User: A lone arginine sits among the glutamates on one helix of my target, antibiotic biosynthesis monooxygenase from Mycobacterium, and an antibody Fv is modelled against that site.

The target sequence is: MTVTVTLELRFKPEEVAAGRELMGRTLEVTRAFEGNVRTYTLVDADDEAHWLIYEIWESVEADDAYRAFRAGEGKVTQLPPLLAAPPVKTRYVDSDI

The starting antibody is: VH: QVQLQQSDAELVKPGASVKISCKASGYTLIYHLMHWVKQKPEQGLEWIGYILAAKGKAKYNEKFKGKATLTADKSSSTAYMQLNSLTSEDSAVYFCKMEDTEYWGQGTTLTVSS VL: DIVMTQSQKFMSTSLGNRVSVTCKASQNVYKALAWFQQKPGQSPKTLIYSASYRYSGVPDRFTGSGSGTDFTLTINNVQSEDLAEYFCQQDLNLPITFGGGTKLEIK

Computed backbone of the complex, before any changes:
Amino acid sequence: MTVTVTLELRFKPEEVAAGRELMGRTLEVTRAFEGNVRTYTLVDADDEAHWLIYEIWESVEADDAYRAFRAGEGKVTQLPPLLAAPPVKTRYVDSDI
Amino acid sequence: QVQLQQSDAELVKPGASVKISCKASGYTLIYHLMHWVKQKPEQGLEWIGYILAAKGKAKYNEKFKGKATLTADKSSSTAYMQLNSLTSEDSAVYFCKMEDTEYWGQGTTLTVSS
Amino acid sequence: DIVMTQSQKFMSTSLGNRVSVTCKASQNVYKALAWFQQKPGQSPKTLIYSASYRYSGVPDRFTGSGSGTDFTLTINNVQSEDLAEYFCQQDLNLPITFGGGTKLEIK
Repeated sequence: MTVTVTLELRFKPEEVAAGRELMGRTLEVTRAFEGNVRTYTLVDADDEAHWLIYEIWESVEADDAYRAFRAGEGKVTQLPPLLAAPPVKTRYVDSDI
Repeated sequence: QVQLQQSDAELVKPGASVKISCKASGYTLIYHLMHWVKQKPEQGLEWIGYILAAKGKAKYNEKFKGKATLTADKSSSTAYMQLNSLTSEDSAVYFCKMEDTEYWGQGTTLTVSS
Repeated sequence: DIVMTQSQKFMSTSLGNRVSVTCKASQNVYKALAWFQQKPGQSPKTLIYSASYRYSGVPDRFTGSGSGTDFTLTINNVQSEDLAEYFCQQDLNLPITFGGGTKLEIK
């Protein structure tokens, strides 16, 4: 059963350009990771520093494996310094409505 | 623990090709961006490109398009850089480097001599 | 391409001193700047990422500062093992580009 994950990013305003370049390379890996169905990069129309990464994974297990990778060997050490606040991750399942 | 082990030094003639390897040990290579860098004495460092082994997708510095070809073998956790049509200007030390880490390969010295 | 300039090619100092290695970018790179050390005959080792953050295991006598176009690597209390060449690197835009290096000699 697929799951949807959102990752809310709030960049420091002065770091948006660096964040854009870093996320471009980071998300190449995300889209290639086993079980990633699709990943959209969304930018708040009123705030270029406010992003939402919208991810669809084949299963909870696929998402869990990806998060374990990013917590370990795949850690994006360059990302936290660019952020004004910690990322907010939320996982959703489909509704019957 | 990640270790990047590169192939041995090469001495080649002008016009030949060479393929330099970089083997990653530890976790998986396929989900990391592997960069390649050229270092010449007194000229510093030049970025050649990177490869994502999971997709076989590479990006290149425009200066090295046609000179360098980046590939990877998922099963052996090895990235490769092939250099074509070698000239004396290609004599350098070449490094692999894993994106967003402190890990560099030990370097591979290429000498192109006539 | 973004040109990275290290105006001092050579620097000489004594044990215990403080030295500063500078790096200038041809355009704003924000904080997308790394510093790495290369000891004679060895591969590089990255010390600083994002202008001012040390990788694990890097002594706290190494500090990075700056943003935009002007960056500094400061080495406090210089030790004999700090004999090396120091390079800056920007990764804001492809192609990634490097400074020309600053060789530190210790008397």

How should I read the comparisons?

Advisor: Every structure and binding verdict here comes from computation, not experiment. Numbering runs sequentially along each chain, with no antibody scheme. Antibody residues carry VH or VL, while unlabelled ones, such as that arginine, Arg25, belong to the target.

User: Is the VH leucine 33 to glutamate variant a weaker or stronger partner for the target?

Advisor: Much weaker, the prediction says. VH Leu33, in CDR-H1, rests against Arg25 and Val29. Glutamate forms a salt bridge with Arg25 but gives up that packing, and VH Tyr50 and VH Lys59 lose their polar links to Glu28. A nonpolar fit seems worth more here than another charge pair.

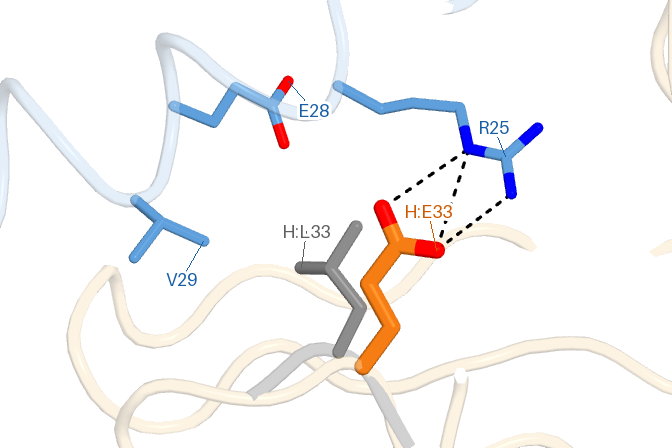
VH leucine 33 to glutamate beside Arg25, Glu28 and Val29, with the old side chain gray, the new one orange and the target's residues blue. Dashes in these pictures mark polar contacts in a single prediction; the discussion ignores those that don't recur across predictions.

User: If I drop VH leucine 52 to phenylalanine from the panel, would I miss a better binder?

Advisor: No, drop it; predicted binding declines sharply. VH Leu52, in CDR-H2, lies against Glu28 and Val29. Phenylalanine can't be placed reliably, so its contacts are unknown, though the ring may be too bulky.

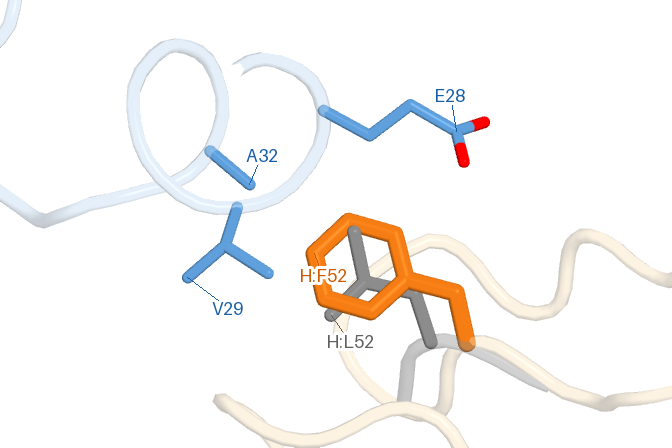
VH leucine 52 to phenylalanine, with Glu28, Val29 and Ala32.

User: Would VH tyrosine 31 to leucine, together with VL tyrosine 53 to glycine, hurt how this binder sticks?

Advisor: Yes, it's predicted to hurt badly. VH Tyr31, in CDR-H1, packs against Phe33 and Phe69 and hydrogen-bonds to the Glu34 backbone. Leucine keeps the packing but has no hydroxyl for the bond. In CDR-L2, glycine loses the contact VL Tyr53 makes with Pro81. Either loss could be responsible.

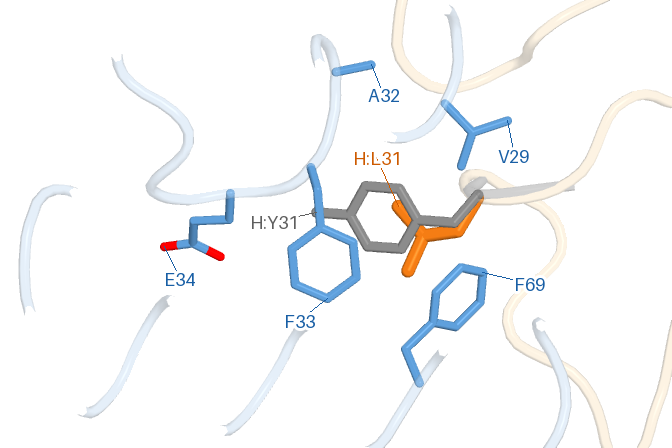
VH tyrosine 31 to leucine, with Phe33, Glu34 and Phe69.

User: Is VL lysine 31 to serine an improvement or a regression over the best design so far?

Advisor: A predicted improvement, so it's carried forward. VL Lys31, in CDR-L1, leans on Glu15 without forming a salt bridge, whereas serine hydrogen-bonds to it. A short polar side chain apparently suits this spot better, even though VH Thr28 loses a hydrogen bond to Glu73.

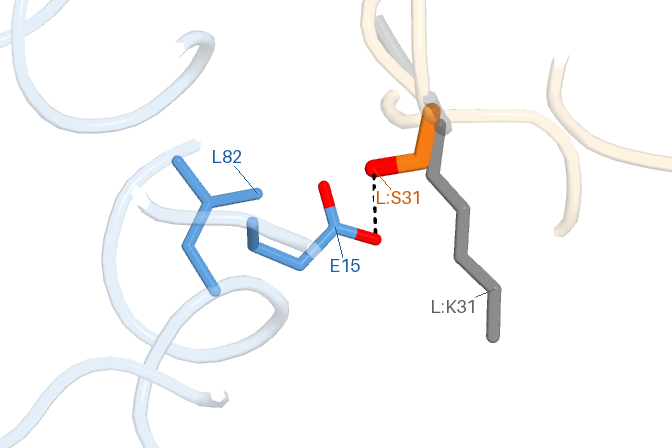
VL lysine 31 to serine, with Glu15 and Leu82.

User: Is this binder improved by VL tyrosine 30 to lysine?

Advisor: It appears not; modelled binding worsens greatly. VL Tyr30 lies against Glu14 and Ala17, while lysine only grazes them and Glu15. The VH Lys59 salt bridge to Glu28 also goes. Despite the nearby acids, a broad ring seems more useful than a flexible positive charge.

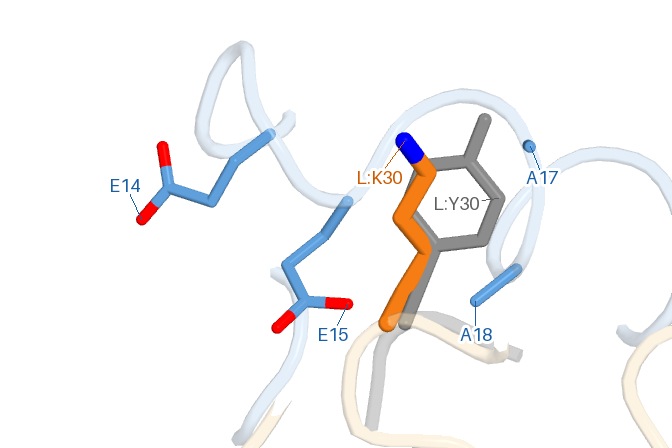
VL tyrosine 30 to lysine, with Glu14, Glu15, Ala17 and Ala18.

User: Does VH isoleucine 30 to threonine plus VL leucine 92 to phenylalanine make a weaker or stronger partner?

Advisor: Stronger, by prediction, and both swaps stay. VL Leu92, in CDR-L3, covers Ala17 and Ala18, and phenylalanine extends that coverage to Glu21. VH position 30 has no stable target contact either way, and the VH Lys59 salt bridge to Glu28 is lost. A ring spreading over small alanines is a plausible explanation, but neither swap is tested alone.

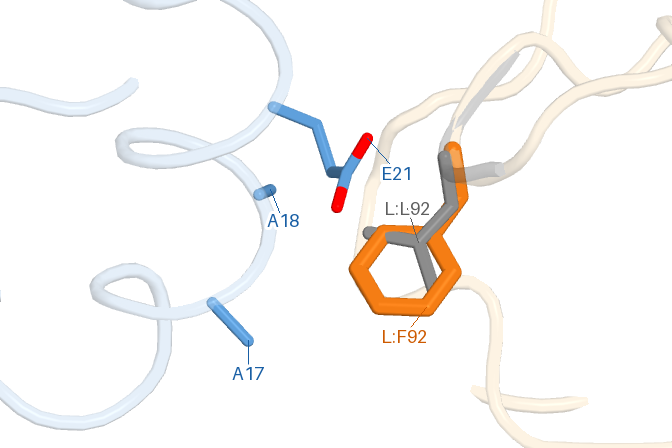
VL leucine 92 to phenylalanine, with Ala17, Ala18 and Glu21.

User: Would skipping VH lysine 57 to threonine with VL alanine 32 to leucine mean missing a better binder?

Advisor: Yes, keep the pair; it's predicted to bind better and becomes the best design so far. VL Ala32 makes no lasting contact, while leucine reaches Ala18 and Leu82. VH position 57 only brushes Glu28 before and after, and VH Glu99 stops packing against Arg25. The added nonpolar contact may help, though the credit can't be divided.

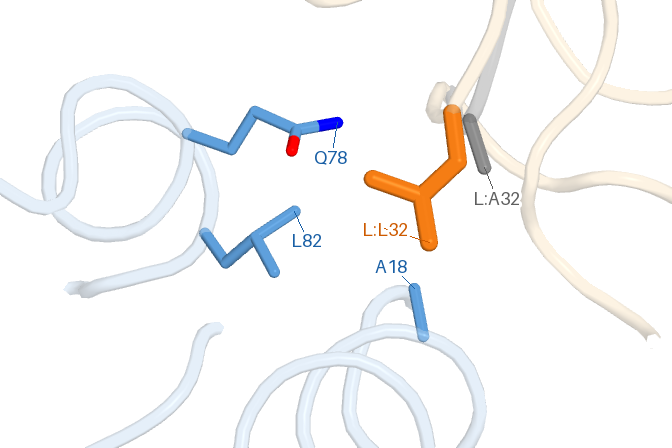
VL alanine 32 to leucine, with Ala18, Gln78 and Leu82.

User: Would VH tyrosine 31 to leucine hurt if paired with VL leucine 32 to phenylalanine?

Advisor: Yes, the predicted loss is large. VH Leu31 again touches Phe33 and Phe69 without bonding to Glu34. VL Phe32 adds Leu22 to the Ala18 and Leu82 contacts, and VL Tyr30 picks up Glu14. The shared VH swap is a suspect, but crowding by the new ring could also contribute.

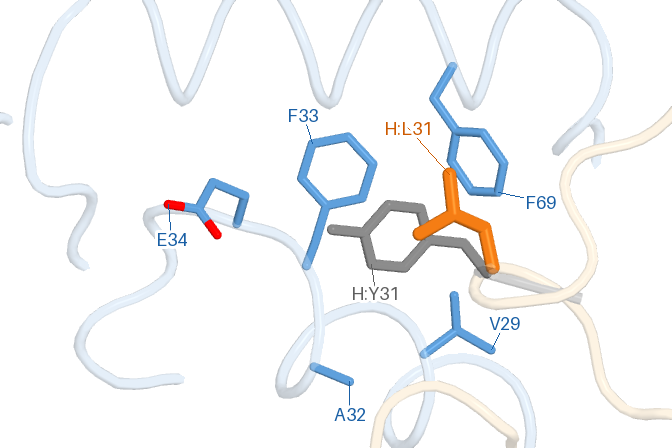
VH tyrosine 31 to leucine, with Ala32, Phe33, Glu34 and Phe69.

User: In terms of binding, is VH lysine 59 to serine an improvement or a regression?

Advisor: Neither; it's computed to perform on par, so the lysine stays. By now VH Lys59, in CDR-H2, only skims Glu28. Serine loses that touch, while VH Tyr50 gains contact with Arg25. The lysine seems to contribute little in this design.

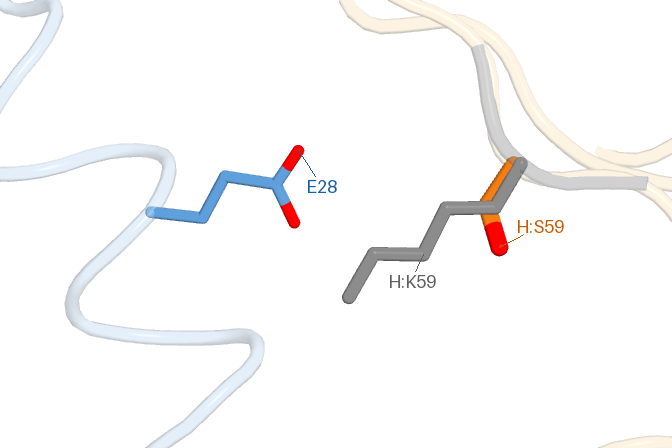
VH lysine 59 to serine, with Glu28.

User: Is the binder improved by VH tyrosine 31 to tryptophan plus VL serine 31 to alanine?

Advisor: It appears not; predicted binding worsens. Tryptophan spreads across Ala32, Phe33, Glu34 and Phe69 but lacks tyrosine's bond to the Glu34 backbone. Alanine drops serine's bond to Glu15 and hardly reaches it. Wider packing doesn't appear to repay the lost hydrogen bonds, though their separate costs are unknown.

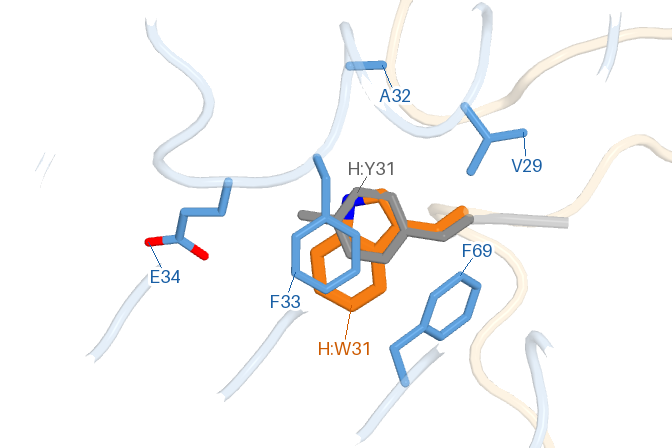
VH tyrosine 31 to tryptophan, with Ala32, Phe33, Glu34 and Phe69.

User: Is the variant with VH tyrosine 31 to methionine and VL tyrosine 55 to leucine weaker or stronger?

Advisor: Weaker, as modelled. Methionine keeps Phe33 and Phe69 but loses the Glu34 bond, and VL Leu55 gives up tyrosine's faint touch on Thr77. VH Leu52 also slips off Val29, and VH Asp100 loses Val76 and its bond to the Thr77 backbone, although VH Lys59 regains its salt bridge. The missing Glu34 bond is a recurring feature, but it's only one possible cause.

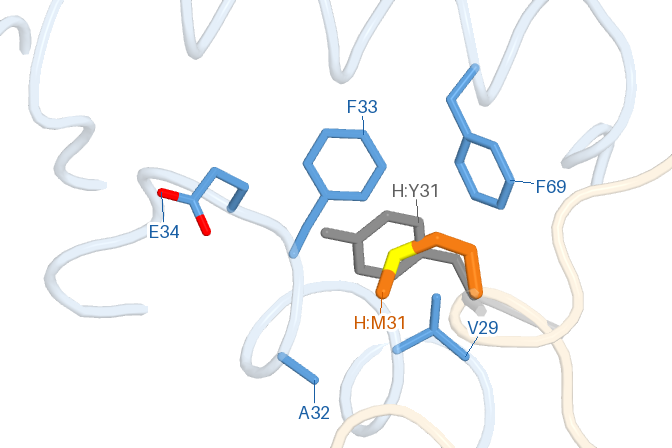
VH tyrosine 31 to methionine, with Phe33, Glu34 and Phe69.

User: Suppose I leave out VL aspartate 91 to glutamate. Would I miss a better binder?

Advisor: No, it's expected to bind about the same, so aspartate stays. VL Asp91, in CDR-L3, has a salt bridge and a backbone hydrogen bond with Arg25, and also bonds to Gln78. The longer glutamate keeps the hydrogen bonds but loses the bridge, while VH Asp100 gains packing on Gln78. That bridge may be dispensable.

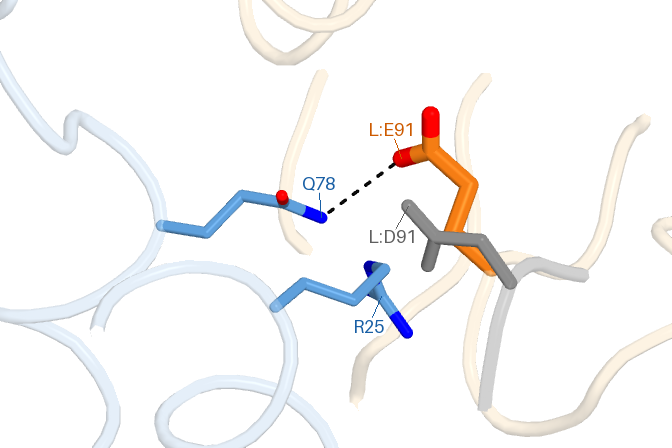
VL aspartate 91 to glutamate, with Arg25 and Gln78.

User: Would VL leucine 32 to proline hurt how it sticks?

Advisor: No, the prediction shows no real effect, and leucine is retained. Proline holds Ala18 but loses Leu82, and VL Asp91 loses its Arg25 salt bridge and Gln78 bond. The contacts don't explain this tolerance, but it cautions against crediting the earlier gain to reaching Leu82.

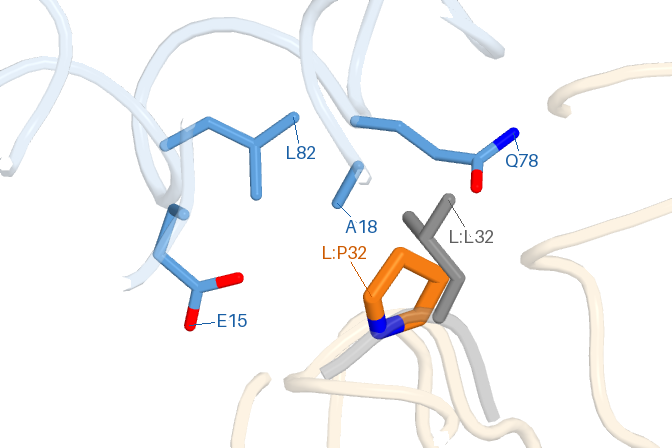
VL leucine 32 to proline, with Ala18, Gln78 and Leu82.

User: Is VH threonine 28 to serine an improvement or a regression over the best design so far?

Advisor: Neither; the two are predicted to be level, so threonine stays. In this design VH Thr28, in CDR-H1, bonds to Glu73 through both backbone and side chain, whereas serine only just touches it. Perhaps those bonds matter little because VH Tyr27 and VH His32 also engage Glu73.

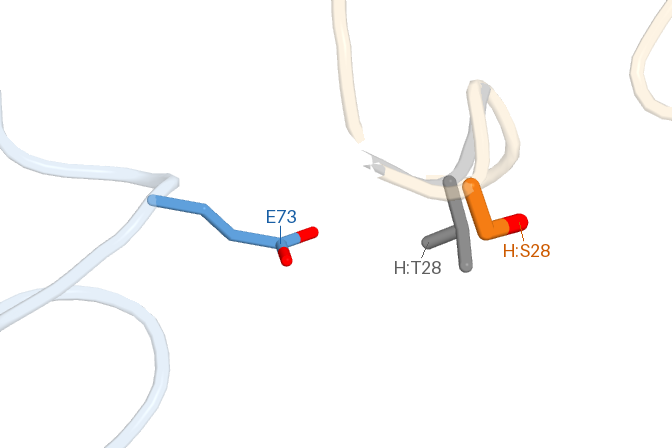
VH threonine 28 to serine, with Glu73.

User: Is the binder improved by VL leucine 32 to asparagine with VL phenylalanine 92 to glutamate?

Advisor: It appears not; computed binding falls steeply. Asparagine still touches Ala18 and bonds to its backbone, but loses Leu82. Glutamate abandons the ring's packing on Ala17, Ala18 and Glu21 and puts a negative charge near Glu21. Repulsion and lost nonpolar cover are likely causes, though the swaps aren't separated.

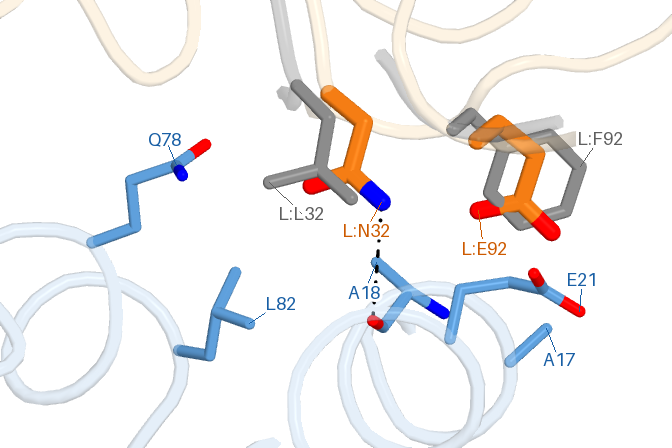
VL leucine 32 to asparagine and VL phenylalanine 92 to glutamate, with Ala17, Ala18, Glu21 and Leu82.

User: Which design comes out best overall?

Advisor: The one combining VH isoleucine 30 to threonine, VH lysine 57 to threonine, VL lysine 31 to serine, VL alanine 32 to leucine and VL leucine 92 to phenylalanine. It's predicted to bind far better than the start, with a confidently modelled interface.

Its sequence is: VH: QVQLQQSDAELVKPGASVKISCKASGYTLTYHLMHWVKQKPEQGLEWIGYILAAKGTAKYNEKFKGKATLTADKSSSTAYMQLNSLTSEDSAVYFCKMEDTEYWGQGTTLTVSS VL: DIVMTQSQKFMSTSLGNRVSVTCKASQNVYSLLAWFQQKPGQSPKTLIYSASYRYSGVPDRFTGSGSGTDFTLTINNVQSEDLAEYFCQQDFNLPITFGGGTKLEIK

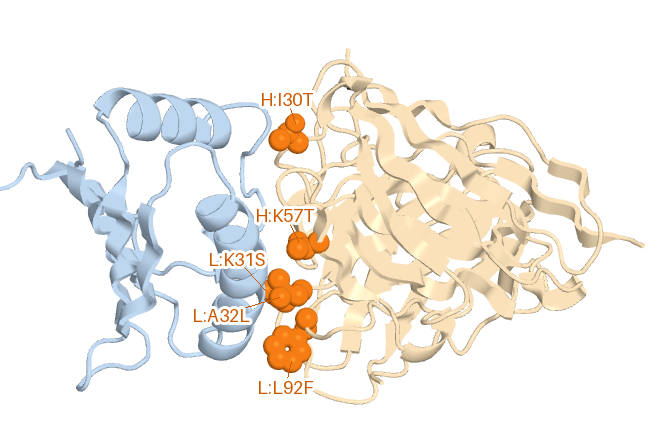
The whole final complex, with the target pale blue, the antibody pale orange and side chains that differ from the start as orange spheres.

User: So what does this target want from a binder?

Advisor: The predictions favor close nonpolar packing along its helix, with hydrogen bonds at the edges. That means leucines at VH 33 and VH 52 around Arg25, Glu28 and Val29, and aromatic rings at VL 30 and probably VL 92 over Ala17 and Ala18. VL 32 accepts leucine or proline against Ala18.

At the edges, they favor serine at VL 31 for Glu15, and tyrosine at VH 31 for Phe33, Phe69 and the Glu34 backbone. Every replacement of that tyrosine fares worse, though always alongside another swap. VH Glu99 pairs with Arg25, VH His32 bonds to Glu73 and VH Asp100 grips Thr77, but these positions go untested. VH 28, VH 59 and VL 91 tolerate the swaps tried.

The predictions argue against a bulky ring at VH 52, probably against an acid facing Glu21, and against trading good packing for a charge, even when the opposite charge sits close by.